# Fitting a nanobody to a DUF3617 domain

A protein surface that mixes greasy side chains with polar groups poses a chemical problem: a binder must cover the first without stranding the second, and its own side chains must fit the space available. The target here was a DUF3617 domain-containing protein from unclassified Betaproteobacteria, and the binder was a nanobody. All structures and binding effects described are model predictions, not experimental results.

Target: MTALLLTASAPVFAVAMQPGEWEFNSTTTSPLFATAQNSVFKYCVTKQDADNPEAWMARQSEKGECKLTPGERTADSMKWKMSCPRTNLHGSGAARLTGPATLEGEMKLAGNFQGHAVQMSTRMSGKRLGPCKS

Starting nanobody: QVQLQESGGGLVQPGGSLRLSCAASGSTSSIILMGWYRQVPGKERELVATIIGGALKFFADSARGRFTISRGNAKNTVYLQMNNLKPEDTAVYYCWSKTIPNLSKDTWGQGTQVTVSS

Residues are numbered sequentially along each chain, without an antibody numbering scheme, and belong to the nanobody unless marked as the target's. Each variant was built on, and compared with, the baseline, meaning the best design so far.

## The CDR loops

I32->L in CDR1 and F58->H in CDR2 were together predicted to destabilize the complex. They reshaped an aliphatic side chain and made a ring more polar, but neither this variant nor the starting design had a reliable pose, so contacts offered no explanation.

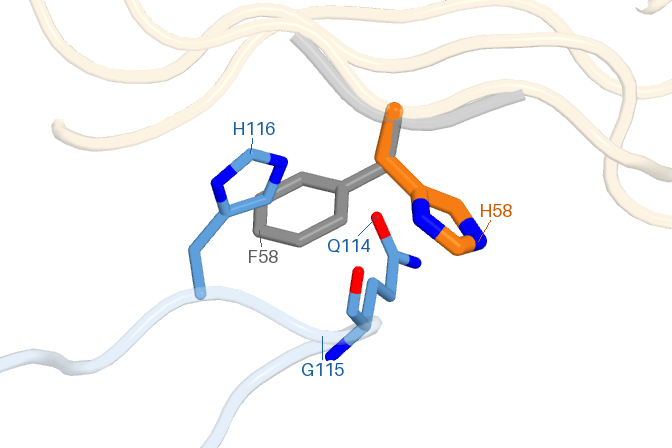
F58->H near target Q114, G115 and H116, with the old binder overlaid on the new pose, the old side chain gray, the new one orange and target residues blue. These views use one predicted model apiece and draw its polar contacts as dashes; the discussion ignores those that don't recur across predictions.

L56->Y and F59->Y, both in CDR2, also gave a predicted destabilization. Each introduced a phenolic hydroxyl, and the binding mode remained uncertain.

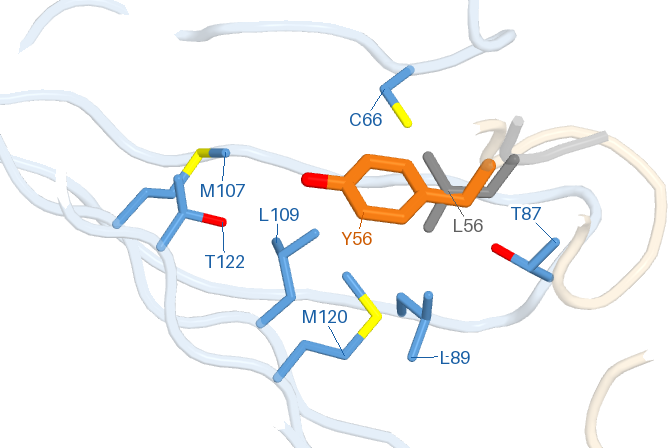
L56->Y near target L89, M107, L109 and M120.

Pairing F58->R with P101->Y in CDR3 was predicted to destabilize the complex. A charge replaced a ring and a bulky aromatic replaced proline, again with no dependable pose to interpret.

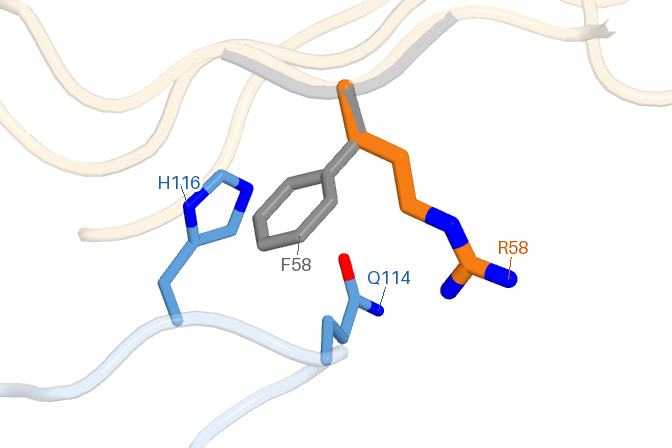
F58->R near target Q114 and H116, with the old binder overlaid on the new pose.

L33->V in CDR1 and K57->T in CDR2 were predicted to stabilize the complex. A credible pose appeared, with V33 grazing target L32 and the backbone of T57 hydrogen bonding to target T7. Shorter side chains may have let the loops approach, although the two effects could not be separated. Both mutations entered the baseline.

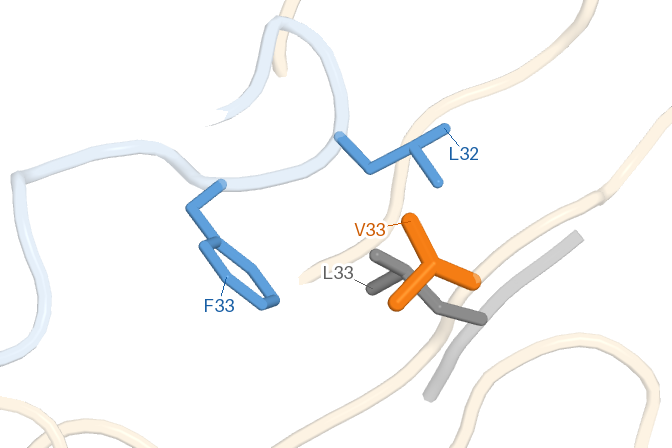
L33->V beside target L32 and F33.

## Where CDR2 and CDR3 meet the target

F58->T with P101->H was predicted to destabilize the complex severely. F58 had packed against target A8, F33 and M120, and P101 against target H116, but the variant had no reliable pose. Threonine was probably too small to cover the same nonpolar patch, though the histidine may have contributed.

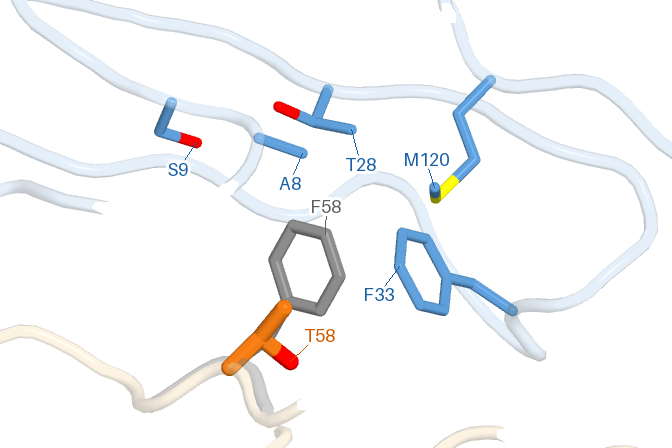
F58->T near target A8, T28, F33 and M120, overlaid on the baseline pose.

L56->K in CDR2 and L103->W in CDR3 brought a large predicted destabilization. L56 had rested on target T7, and L103 on target P31 and L32. The pose became uncertain, perhaps because of a partly buried charge, an oversized ring, or both.

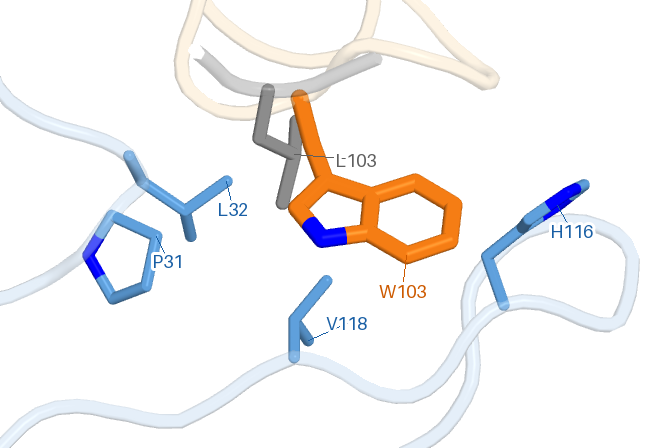
L103->W near target P31, L32, H116 and V118, overlaid on the baseline pose.

S30->T in CDR1, combined with F58->R, was predicted to destabilize the complex greatly. S30 had only brushed target Q114, whereas F58 had covered target A8, F33 and M120. No clear pose survived. Charged arginine on that greasy patch was the likelier cause, but it was not tested alone.

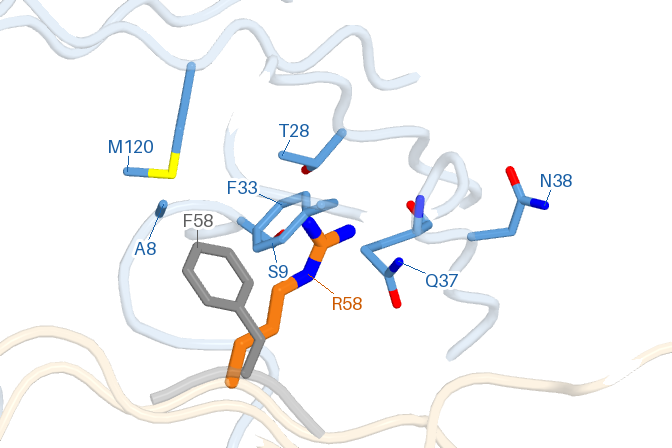
F58->R near target A8, F33, Q37 and M120, overlaid on the baseline pose.

I52->V in CDR2 and I100->V in CDR3 were predicted to stabilize the complex, and both were kept. V100 retained the isoleucine's packing on target F113, Q114 and H116. V52 stayed on target L32 but gave up target F33 and M120. The contacts did not explain the gain, though trimming a carbon from each side chain may have eased crowding.

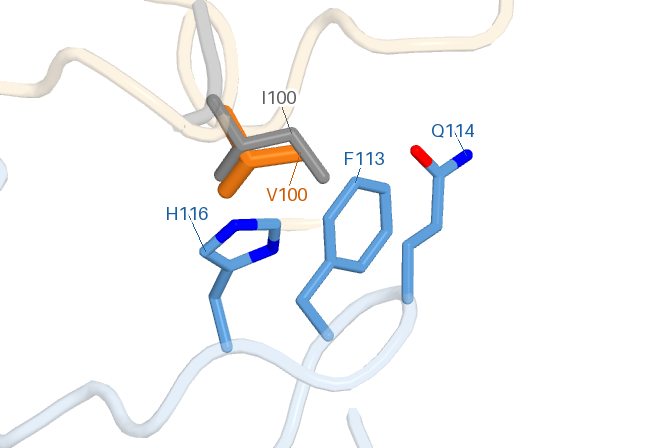
I100->V against target F113, Q114 and H116.

## Around target L32 and Q114

S29->N in CDR1 with L103->Y led to a predicted destabilization. Y103 still packed on target P31 and L32 and added a hydrogen bond to the backbone of target A117. However, position 29 lost its backbone hydrogen bond to target Q114, and K98 lost its packing on target F33. The new bond apparently did not repay these losses.

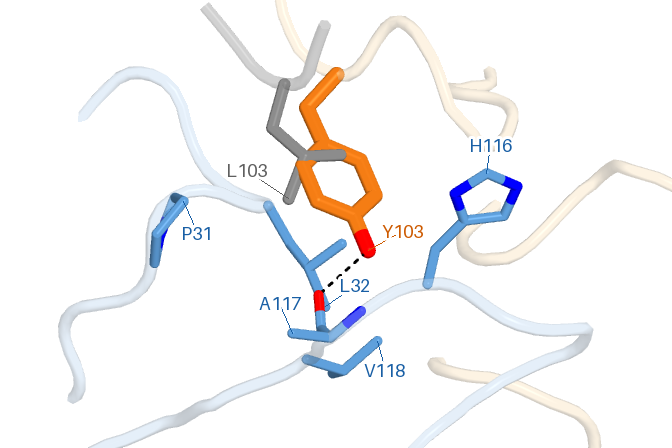
L103->Y near target P31, L32 and A117.

S30->A and F59->Y left predicted stability essentially unchanged, and neither was adopted. Alanine brushed target F113 and Q114 as serine had, while Y59 just reached target T7, where F59 had made no lasting contact. Both positions seemed peripheral in this baseline.

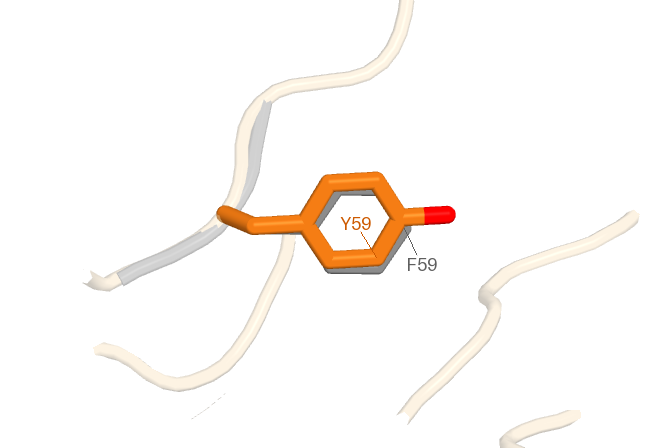
F59->Y, with no target residue close enough to be drawn.

V33->F together with K98->Y in CDR3 was predicted to destabilize the complex sharply. V33 had lightly touched target L32, and K98 had lain along target P31, L32 and F33. The variant had no trustworthy pose, suggesting that this loop could not accommodate two added rings in place of a small valine and a flexible lysine.

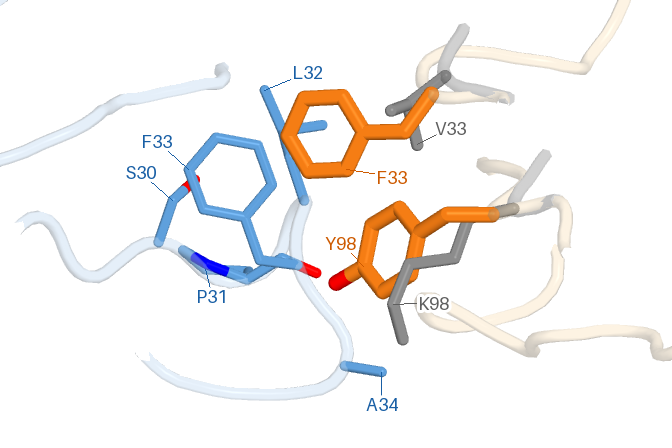
K98->Y and V33->F near target P31, L32 and F33, overlaid on the baseline pose.

I32->V with D106->A in CDR3 was predicted to stabilize the complex, and the pair joined the baseline. V32 kept target L32 and F113 but released target V118, while position 106 lost a faint contact with target A34.

Other contacts shifted as well. Framework Y37 moved its hydrogen bond from the backbone of target A34 to target T35, T50 gained packing on target F33, and D61 gained packing on target V40. W96 left target A34, and K98 left target P31. The benefit may have come from this reseating, which could not be assigned to either mutation.

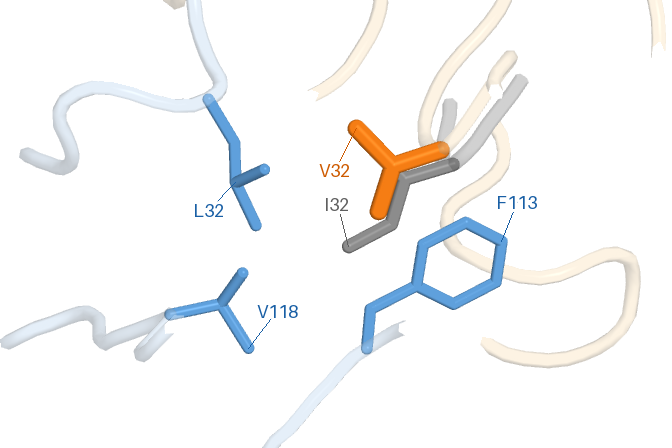
I32->V near target L32, F113 and V118.

## CDR2 and the surface from target F33 to H116

G53->L, made alone in CDR2, was predicted to stabilize the complex and was carried forward. Glycine had barely reached target R86 and T87, whereas leucine packed on target T87 and F113. It probably filled vacant space beside the aromatic ring, outweighing the loss of W96 packing on target F33.

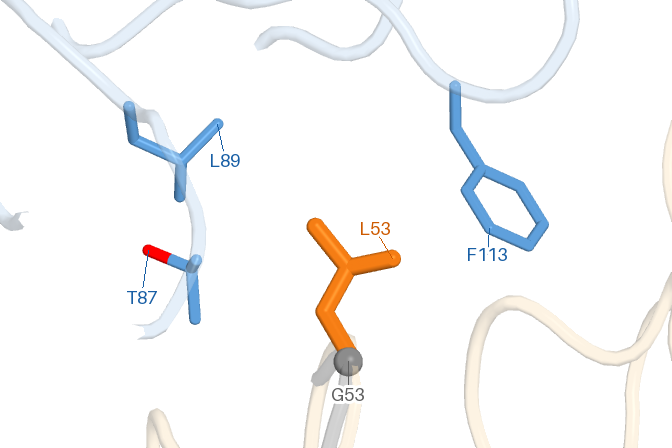
G53->L near target T87, L89 and F113.

For V52->F with V100->S, the prediction was a strong destabilization. The pose changed, and F52 reached beyond target L32 to target F113, H116 and V118. S100 made no lasting contact, abandoning the valine's packing on target F113, Q114 and H116. The ring may have displaced the nanobody, while serine offered little nonpolar surface to hold it in place.

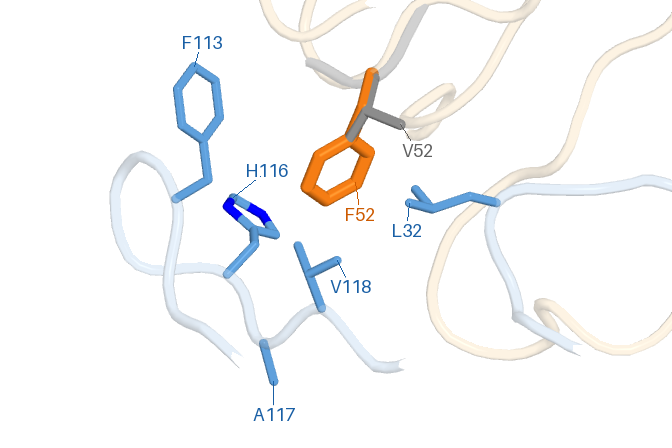
V52->F near target L32, F113, H116 and V118, with the old binder overlaid on the new pose.

T50->L and F58->N, both in CDR2, were predicted to destabilize the complex. L50 still packed on target F33 but could not make threonine's hydrogen bond to target Q37. N58 merely grazed target Q37, where F58 had covered target T28, F33, Q37 and M120. Hydrogen bonds from S30 to target Q114 and from Y37 to target T35 also disappeared. Both positions seemed to have received the opposite chemistry to what their surroundings favored.

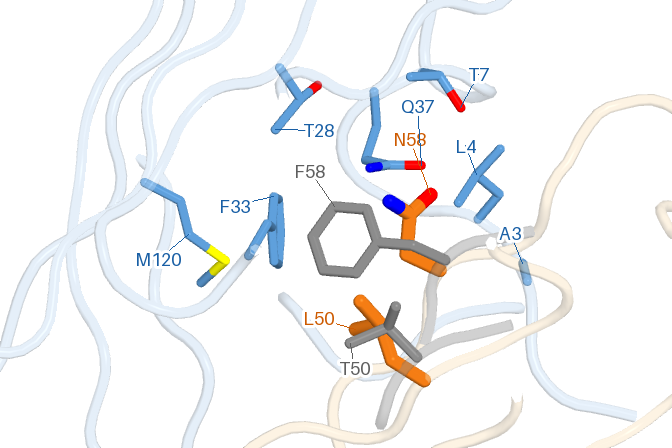
F58->N and T50->L near target T28, F33, Q37 and M120.

P101->L alone had no appreciable predicted effect and was not kept. Leucine touched target H116 more lightly than proline had. W96 regained target F33, perhaps offsetting the loss of both the S30 hydrogen bond and the V100 packing at target Q114.

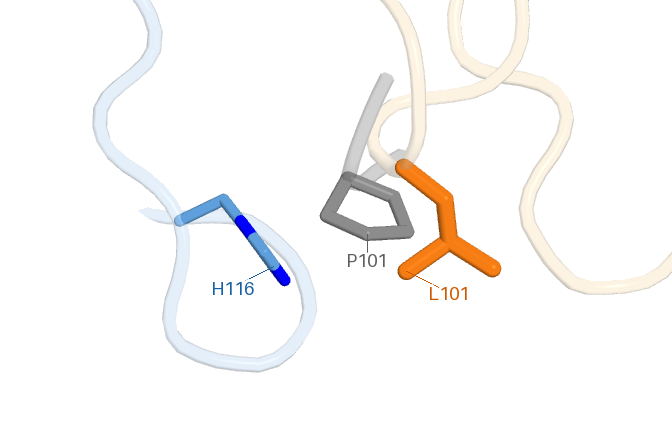
P101->L beside target H116.

A55->P in CDR2, combined with P101->L, was predicted to destabilize the complex. P55 extended alanine's contact with target R86 to target E65 and T87, L101 again only skimmed target H116, and W96 gained target F33 and A34. Yet V52 lost target L32, L56 lost target M120, and S30 lost its bond to target Q114. Because P101->L alone had been neutral, the new proline was the likely cause, possibly by constraining the CDR2 backbone.

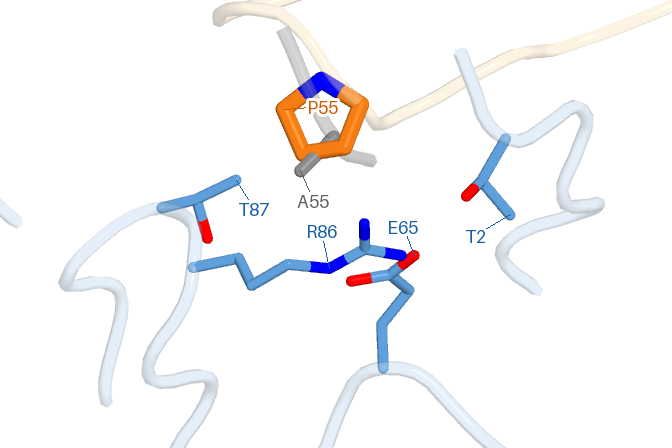
A55->P near target E65, R86 and T87.

## The assembled interface

The best design was the baseline established by G53->L, which also carried I32->V, L33->V, I52->V, K57->T, I100->V and D106->A. Its interface was confidently modelled, and its complex was predicted to be far more stable than the starting one.

Final nanobody: QVQLQESGGGLVQPGGSLRLSCAASGSTSSIVVMGWYRQVPGKERELVATIVLGALTFFADSARGRFTISRGNAKNTVYLQMNNLKPEDTAVYYCWSKTVPNLSKATWGQGTQVTVSS

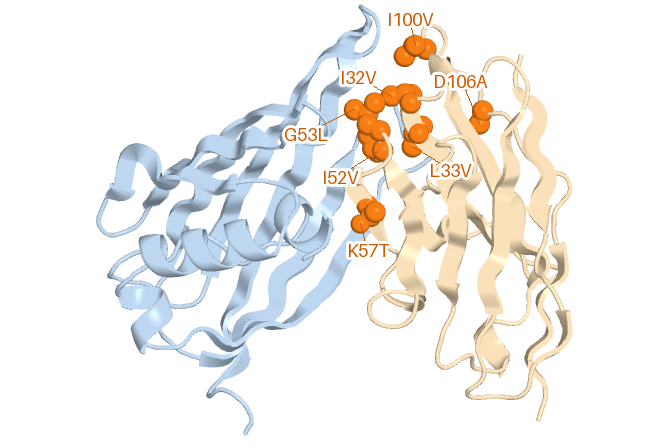
The final complex, with the target pale blue, the nanobody pale orange and side chains that differ from the start shown as orange spheres.

Against this target, the predictions favor compact aliphatic side chains around target L32 and F113: valine at 32, 33, 52 and 100, with L103 covering target P31 and L32. The one isolated gain came from leucine at 53, reaching target T87 and F113. They also favor retaining F58 over target F33 and M120, with L56 alongside. Every variant that replaced F58 was predicted to be less stable, though each carried a second mutation.

Polar groups appear best kept where they have partners. These are S29 and S30 at target Q114, T50 at target Q37, K98 at the backbone of target P31, and framework Y37, D61 and R64 at target T35, S39 and V40.

The predictions argue against polar or charged replacements at 56, 58 and 100, aromatic rings at 33, 52, 98 and 103, and proline at 55, although these lessons rest on paired mutations. Extra contacts at a mutated residue tended not to help when established ones were lost elsewhere.